# Nanobody design against an HTH merR-type domain-containing protein

An arginine on one of the target's helices stood out at this site, touching both CDR1 and CDR2 of the starting nanobody. The target was an HTH merR-type domain-containing protein, possibly a single domain of it. All structures and binding outcomes here were computed, and none was measured.

Target sequence: MTQTTSSPASAPHSEAHRDGPLPRQRRTYTIGELAKMFEVTNRTIRFYEQEGLLAPERRGQTRIYSEKDRVRLKLTLRGKRLGFSLAEIREVVMMYDAMPDGNRRQLKRLLEILANKRADLEQQLEDIRLMQLDIDDVERRARDVLASLGDEAND

Starting nanobody: QVQLQESGGGLVQAGGSLRLSCAASGNTYNIDYVGWYRQAPGKEREFVAGILWDMFRLYADSVKGRFTISRDNAKNTVYLQMNSLKPEDTAVYYCAVVTFRGGSPGGATDYWGQGTQVTVSS

A model of the two together, with the target as the first chain:
Amino acid sequence: MTQTTSSPASAPHSEAHRDGPLPRQRRTYTIGELAKMFEVTNRTIRFYEQEGLLAPERRGQTRIYSEKDRVRLKLTLRGKRLGFSLAEIREVVMMYDAMPDGNRRQLKRLLEILANKRADLEQQLEDIRLMQLDIDDVERRARDVLASLGDEAND
Amino acid sequence: QVQLQESGGGLVQAGGSLRLSCAASGNTYNIDYVGWYRQAPGKEREFVAGILWDMFRLYADSVKGRFTISRDNAKNTVYLQMNSLKPEDTAVYYCAVVTFRGGSPGGATDYWGQGTQVTVSS
């Protein structure tokens, strides 16, 4: 008999005239709040939005960033600090979007990315060392010429 | 500077539950890692659970399925929900965080709380 109504207590409305429900508010952020939190400019945040790494909601003219957007920005900035390419940053952000709690496969992939970055840095250090050897050689030759000119003045 | 204060420890019977809290204050906006560690008398401190970048959650094998780590960024608080407690979980539990500041490499800093005692009686 009463399958009717009761169930569907499409209850949402009962909430709601301002007094009713106590919905849990989702934490949100303005662009200025995120910029201050991470010590970046609004321009930087907009750049990452344009690259698809952040997905704020629009409410009129205002961008509203979610807690997920805060984490995406954190991942982006930490990847950038570690020298990740934009593609690698996007991969990490996509891993978060797919499974926010992460799993073993995702952690292994992160470790793989880090190992590659370490190898790149080691190569850069070797290149710098070789450049220093070249500078030493040129400097030695230049000092020999200078010494020959200066010694004549003292003679 | 980050200051950490653990709470929620106490005495509980085996099979019971406790929820530990770690409240962070100070310059908390760049906390990249939060971990729980524990130390039983006469033993070395061991890893229990951690969160890296608000994404990667790790648990020691001895606590998987029984403990859950979570974070409430609005309150700058990290929680460790401990269910199905066993006498071998008896220890002082410490919260630790790692922060990065500034634009320079090598700016990571570790902070530790003072610890909260958990005692599980049989």

Numbering runs sequentially along each chain and follows no antibody scheme. The arginine was the target's Arg78. In each round, a script made replacements in the best design so far, called the reference.

## Round 1: N30W/M55F

Against the starting design, N30W/M55F had the predicted advantage in binding. In CDR1, Asn30 had hydrogen-bonded to target Arg78, whereas Trp30 lay against Glu39. In CDR2, Phe55 kept the methionine's contacts with target Leu75, Met95 and Tyr96 and also reached Pro100, Asp101, Gly102 and Gln106. Binder Asp61 gained a salt bridge to Arg104.

The ring plausibly filled this largely hydrophobic patch better, but neither replacement could be credited alone. The variant became the reference.

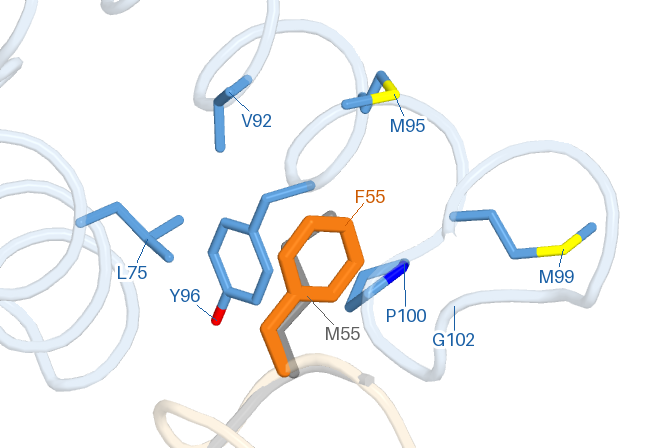
M55F near target Leu75, Met95, Tyr96 and Pro100, with the old binder laid onto the new pose (old side chain gray, new one orange, target residues blue). Each close-up shows one of several predicted models, with close polar atoms joined by dashes; the text goes by what most predictions agree on, which may be fewer bonds.

## Round 2: R101F

Incorporating R101F was predicted to boost affinity. CDR3's Arg101 had formed a salt bridge with target Glu39, while Phe101 rested on Arg78, Arg81 and Leu82. A leucine and the aliphatic stems of arginines can make a good seat for a ring, which may have outweighed the lost charge pair.

As the pose shifted, Trp30 left Glu39 for Leu77, and Phe55 gained a backbone hydrogen bond with Gly102. Binder Phe100 and Ser104 lost their contacts with Arg81. This variant became the reference.

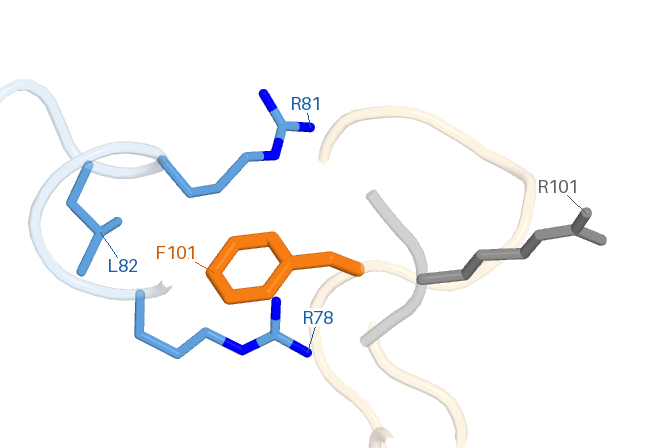
R101F beside target Arg78, Arg81 and Leu82, with the old binder laid onto the new pose.

## Round 3: R57T

R57T was probably a far worse binder, according to the model. Arg57 in CDR2 had made a salt bridge with target Asp101 and a hydrogen bond to the Pro100 backbone. Short, uncharged Thr57 only grazed Gly102, and the shifted pose lost Phe55's backbone bond to that glycine. This target loop seemed to need arginine's reach and charge, and the reference stood.

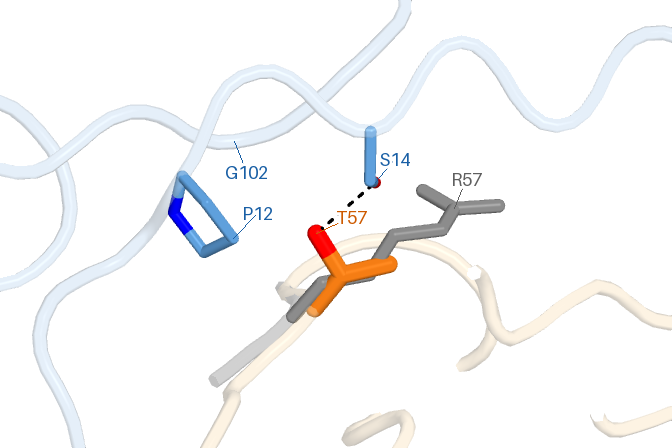
R57T with target Pro12, Ser14 and Gly102, the old binder laid onto the new pose.

## Round 4: W53L

Between W53L and the reference, predicted binding favored the reference. Trp53 in CDR2 had spread across target Lys74, Leu75, Arg78, Leu82 and Leu110, while Leu53 just brushed Val71, Leu75 and Leu110.

The pose moved, giving binder Tyr29 and Trp30 backbone hydrogen bonds but pulling Phe55 off Leu75, Gly102 and Gln106. In this background, the smaller side chain apparently left the helical surface poorly covered. The variant was dropped.

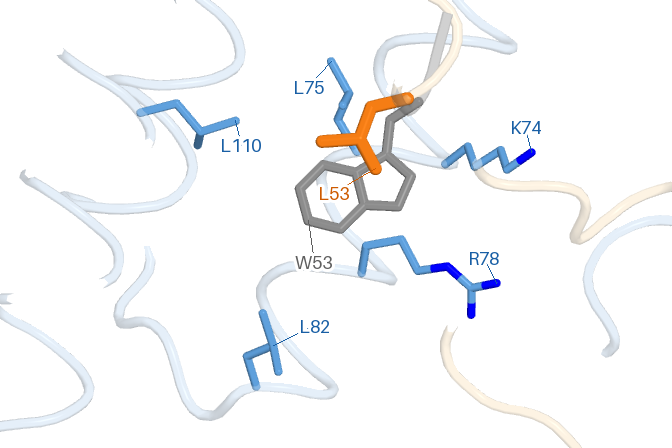
W53L among target Lys74, Leu75, Arg78, Leu82 and Leu110.

## Round 5: F56V

Incorporating F56V was expected to reduce affinity sharply. Phe56 in CDR2 had nestled against target Val92, Met95, Gln106, Leu107 and Leu110. The variant could not be placed reliably on the target, so its contacts were unknown. Valine may have been too short for this mostly nonpolar patch, and Phe56 stayed.

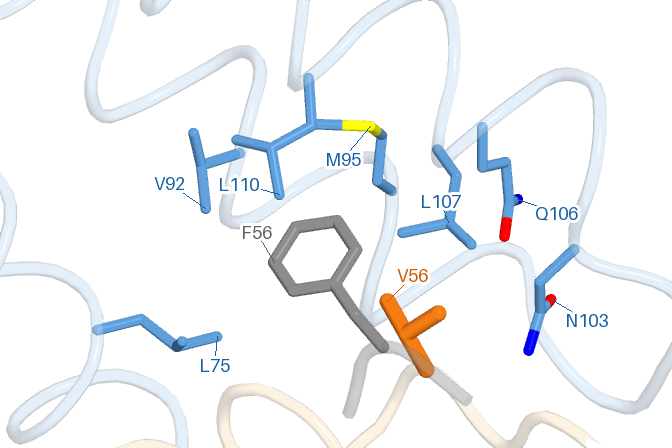
F56V near target Val92, Met95, Gln106, Leu107 and Leu110.

## Round 6: Y29T

Y29T was modelled as a probably neutral change. Tyr29 in CDR1 had leaned on target Met37, which Thr29 scarcely reached in a shifted pose. That ring contact therefore seemed to contribute little. With no clear gain, the reference was kept.

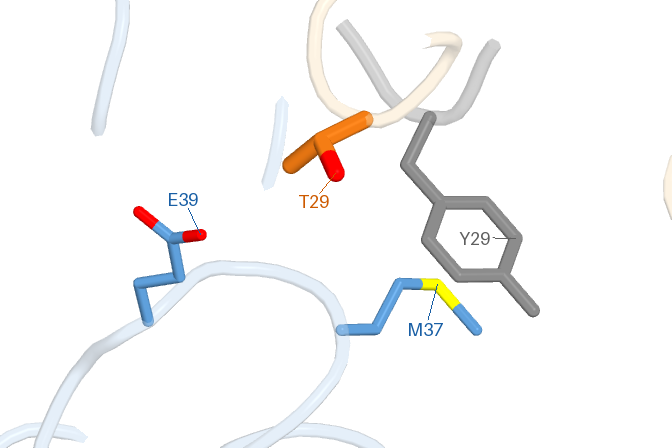
Y29T next to target Met37 and Glu39.

## Round 7: F56I/R57T

For F56I/R57T versus the reference, the predicted advantage lay heavily with the reference. The pair removed both the ring against target Met95 and Leu110 and the charge facing Asp101, and no dependable pose emerged. R57T had been very damaging alone, so the result said little about isoleucine. Neither replacement was kept.

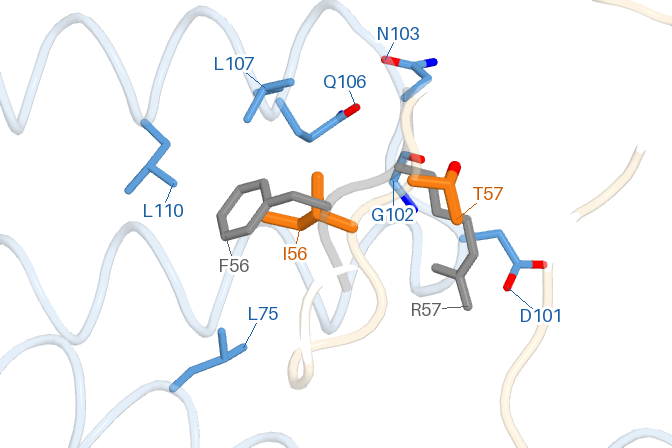
F56I/R57T near target Asp101, Gln106, Leu107 and Leu110, with the variant laid onto the earlier design's pose.

## Round 8: Y29T/W30Y

Incorporating Y29T/W30Y was predicted to weaken binding greatly. Tyr29 had touched target Met37, and Trp30 had lain across Phe38, Leu77 and Arg78. The variant's placement was too uncertain to read.

Because Y29T alone had been about neutral, suspicion fell on W30Y, whose smaller, hydroxyl-bearing ring might cover that surface less well. A joint effect remained possible, and the reference was unchanged.

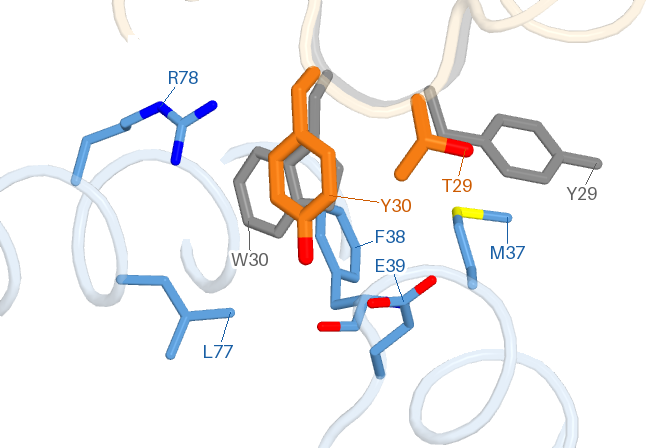
Y29T/W30Y near target Met37, Phe38, Leu77 and Arg78, with the variant laid onto the earlier design's pose.

## Round 9: F55L

F55L came out of the prediction as a much poorer binder. Phe55 had touched target Leu75, Met95, Tyr96, Pro100, Gly102 and Gln106, but Leu55 retained only Tyr96. In the altered pose, binder Arg57 lost its bond to Pro100 and Leu58 left Leu107, although Trp30 gained a backbone bond to Arg78.

Hydrophobicity alone appeared insufficient where a broad ring had bridged helix and loop. Phe55 was retained.

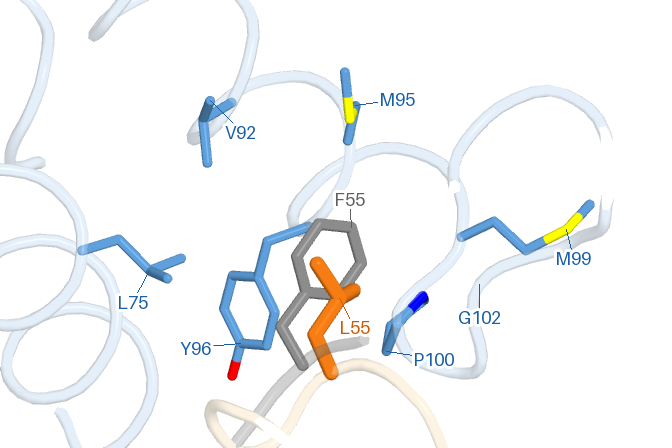
F55L among target Leu75, Met95, Tyr96, Pro100 and Gly102.

## Round 10: D32N

Set against D32N, the reference held a large advantage in predicted binding. Asp32 in CDR1 had sat against target Arg78 and formed a salt bridge with it. Asparagine has nearly the same shape but no charge, and the variant found no convincing pose. This pointed to the negative charge as the important feature, and Asp32 stayed.

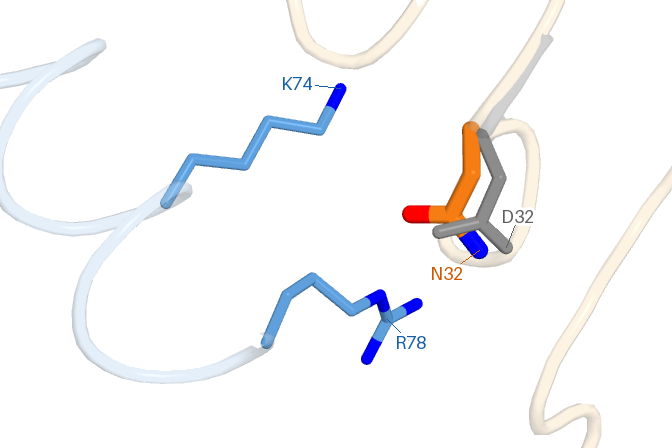
D32N near target Lys74 and Arg78, with the variant laid onto the earlier design's pose.

## Round 11: L58R

Incorporating L58R was expected to cut affinity severely. Leu58 in CDR2 had rested on target Arg104 and Leu107, and the variant had no trustworthy bound model. The arginine may have been repelled by Arg104 while also giving up nonpolar contact with Leu107. It was not carried forward.

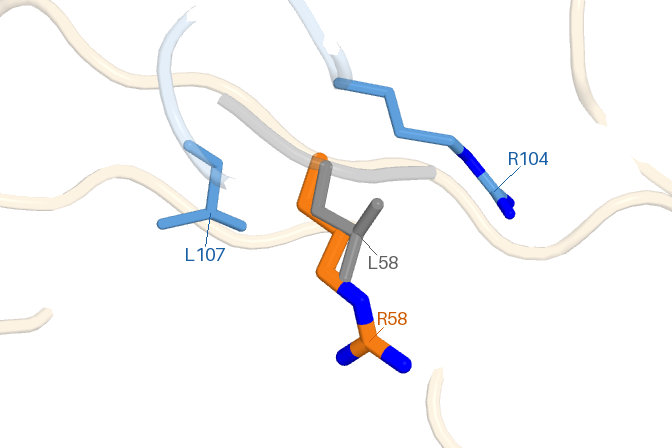
L58R near target Arg104 and Leu107, with the variant laid onto the earlier design's pose.

## Round 12: Y33F/F56I/R57T

Y33F/F56I/R57T was computed to be a far weaker binder. Tyr33 in CDR1 had made no consistent target contact, while the other replacements again removed the ring on target Leu110 and the salt bridge to Asp101. As in round 7, the pose was unresolved. Y33F brought no evident rescue, and the reference remained.

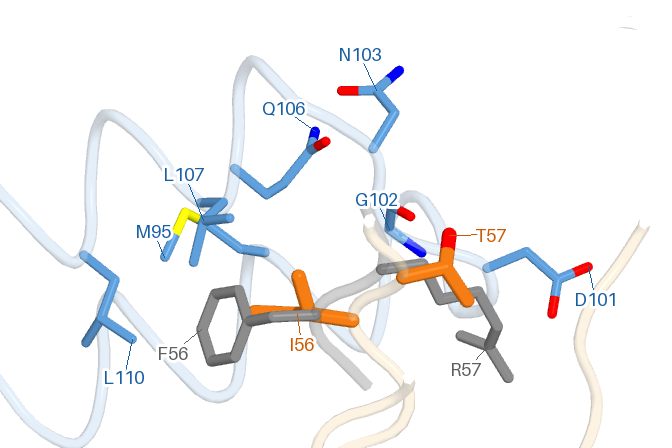
F56I/R57T from this variant, laid onto the earlier design's pose, near target Met95, Asp101, Leu107 and Leu110.

## Round 13: F101Y

With F101Y against the reference, the predicted advantage went to the reference. Phe101 had sat on target Arg78, Arg81 and Leu82, whereas Tyr101 made only glancing contact with Arg81. The pose shifted, and binder Arg57 lost its hydrogen bond to Pro100. The added hydroxyl may have been hard to accommodate on this partly nonpolar seat, and Phe101 was kept.

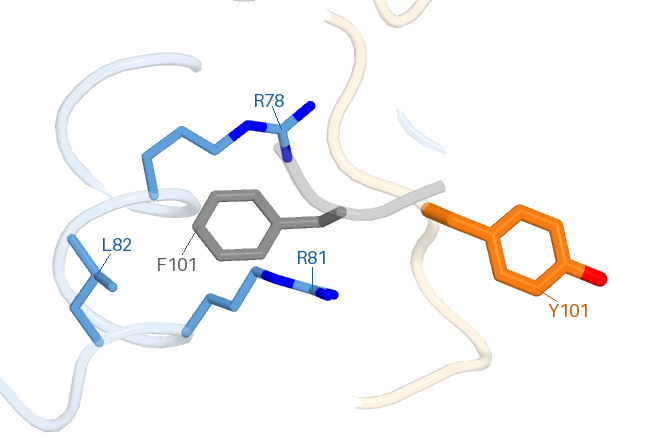
F101Y beside target Arg78, Arg81 and Leu82.

## Round 14: W53L/F56I/T99Y

Incorporating W53L/F56I/T99Y was predicted to raise affinity. Leu53 kept the tryptophan's contacts with target Leu75 and Leu110. Ile56 held Gln106 and Leu107, gave up Val92, Met95 and Leu110, and added Asn103. Neither threonine nor tyrosine at CDR3 position 99 touched the target consistently.

In the shifted pose, binder Tyr29 and Trp30 gained backbone hydrogen bonds to Lys74 and Arg78, and Asp54 closed onto Lys74. Phe55's side-chain contact with Gly102, Arg57's bond to Pro100 and Asn73's contact with Arg70 were lost.

W53L alone had been unfavorable despite gaining the same backbone bonds, so the contacts did not fully explain the result. The smaller side chains may have fitted better together, or Tyr99 may have acted indirectly. All three entered the new reference.

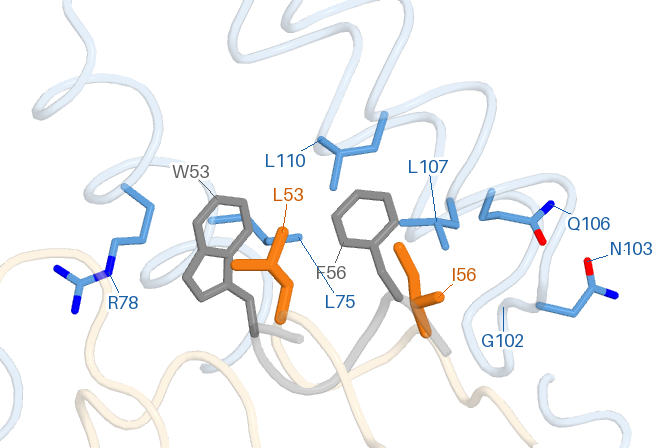
W53L/F56I near target Leu75, Asn103, Gln106, Leu107 and Leu110.

## Round 15: D54Y

D54Y was probably a much worse binder, by the prediction. Asp54 in CDR2 had formed salt bridges with target Arg70 and Lys74 and touched Val71. Tyrosine removed that charge and added bulk, either of which could explain why no credible pose was found. The reference stood.

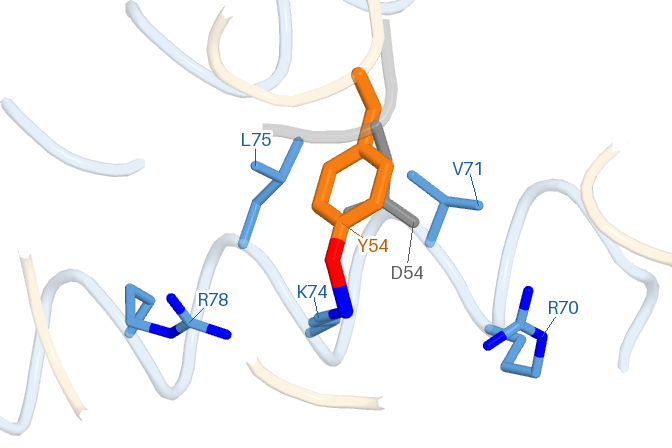
D54Y near target Arg70, Val71 and Lys74.

## The final design

The best design came from round 14 and carried N30W/W53L/M55F/F56I/T99Y/R101F. It was predicted to bind far better than the start, with a confidently modelled interface.

Final nanobody: QVQLQESGGGLVQAGGSLRLSCAASGNTYWIDYVGWYRQAPGKEREFVAGILLDFIRLYADSVKGRFTISRDNAKNTVYLQMNSLKPEDTAVYYCAVVYFFGGSPGGATDYWGQGTQVTVSS

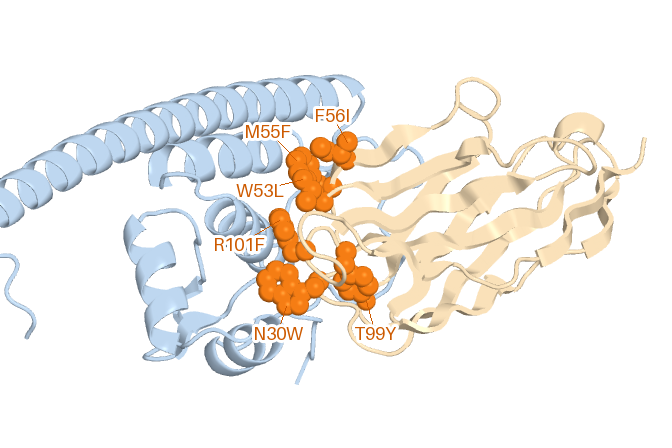
The final complex, with the target pale blue, the binder pale orange and side chains that differ from the start as orange spheres.

## What the target wanted from a binder

The predictions favored complementary charges: binder Asp32 facing target Arg78, Asp54 facing Arg70 and Lys74, and Arg57 facing Asp101. They also favored broad aromatic side chains, with Trp30 over target Phe38 and Leu77, Phe55 between Leu75, Met95, Tyr96 and the Pro100 loop, and Phe101 on Arg78, Arg81 and Leu82.

Binder positions 53, 56 and 58 suited nonpolar side chains near target Leu75, Leu107 and Leu110. Leu53 and Ile56 were favored only together and alongside Tyr99, while position 29 tolerated threonine as a single replacement.

The changes to avoid, on these predictions, were removing any of those charges, placing arginine at 58, shrinking to leucine at 55 or valine at 56, and using tyrosine at 101 or, less certainly, at 30.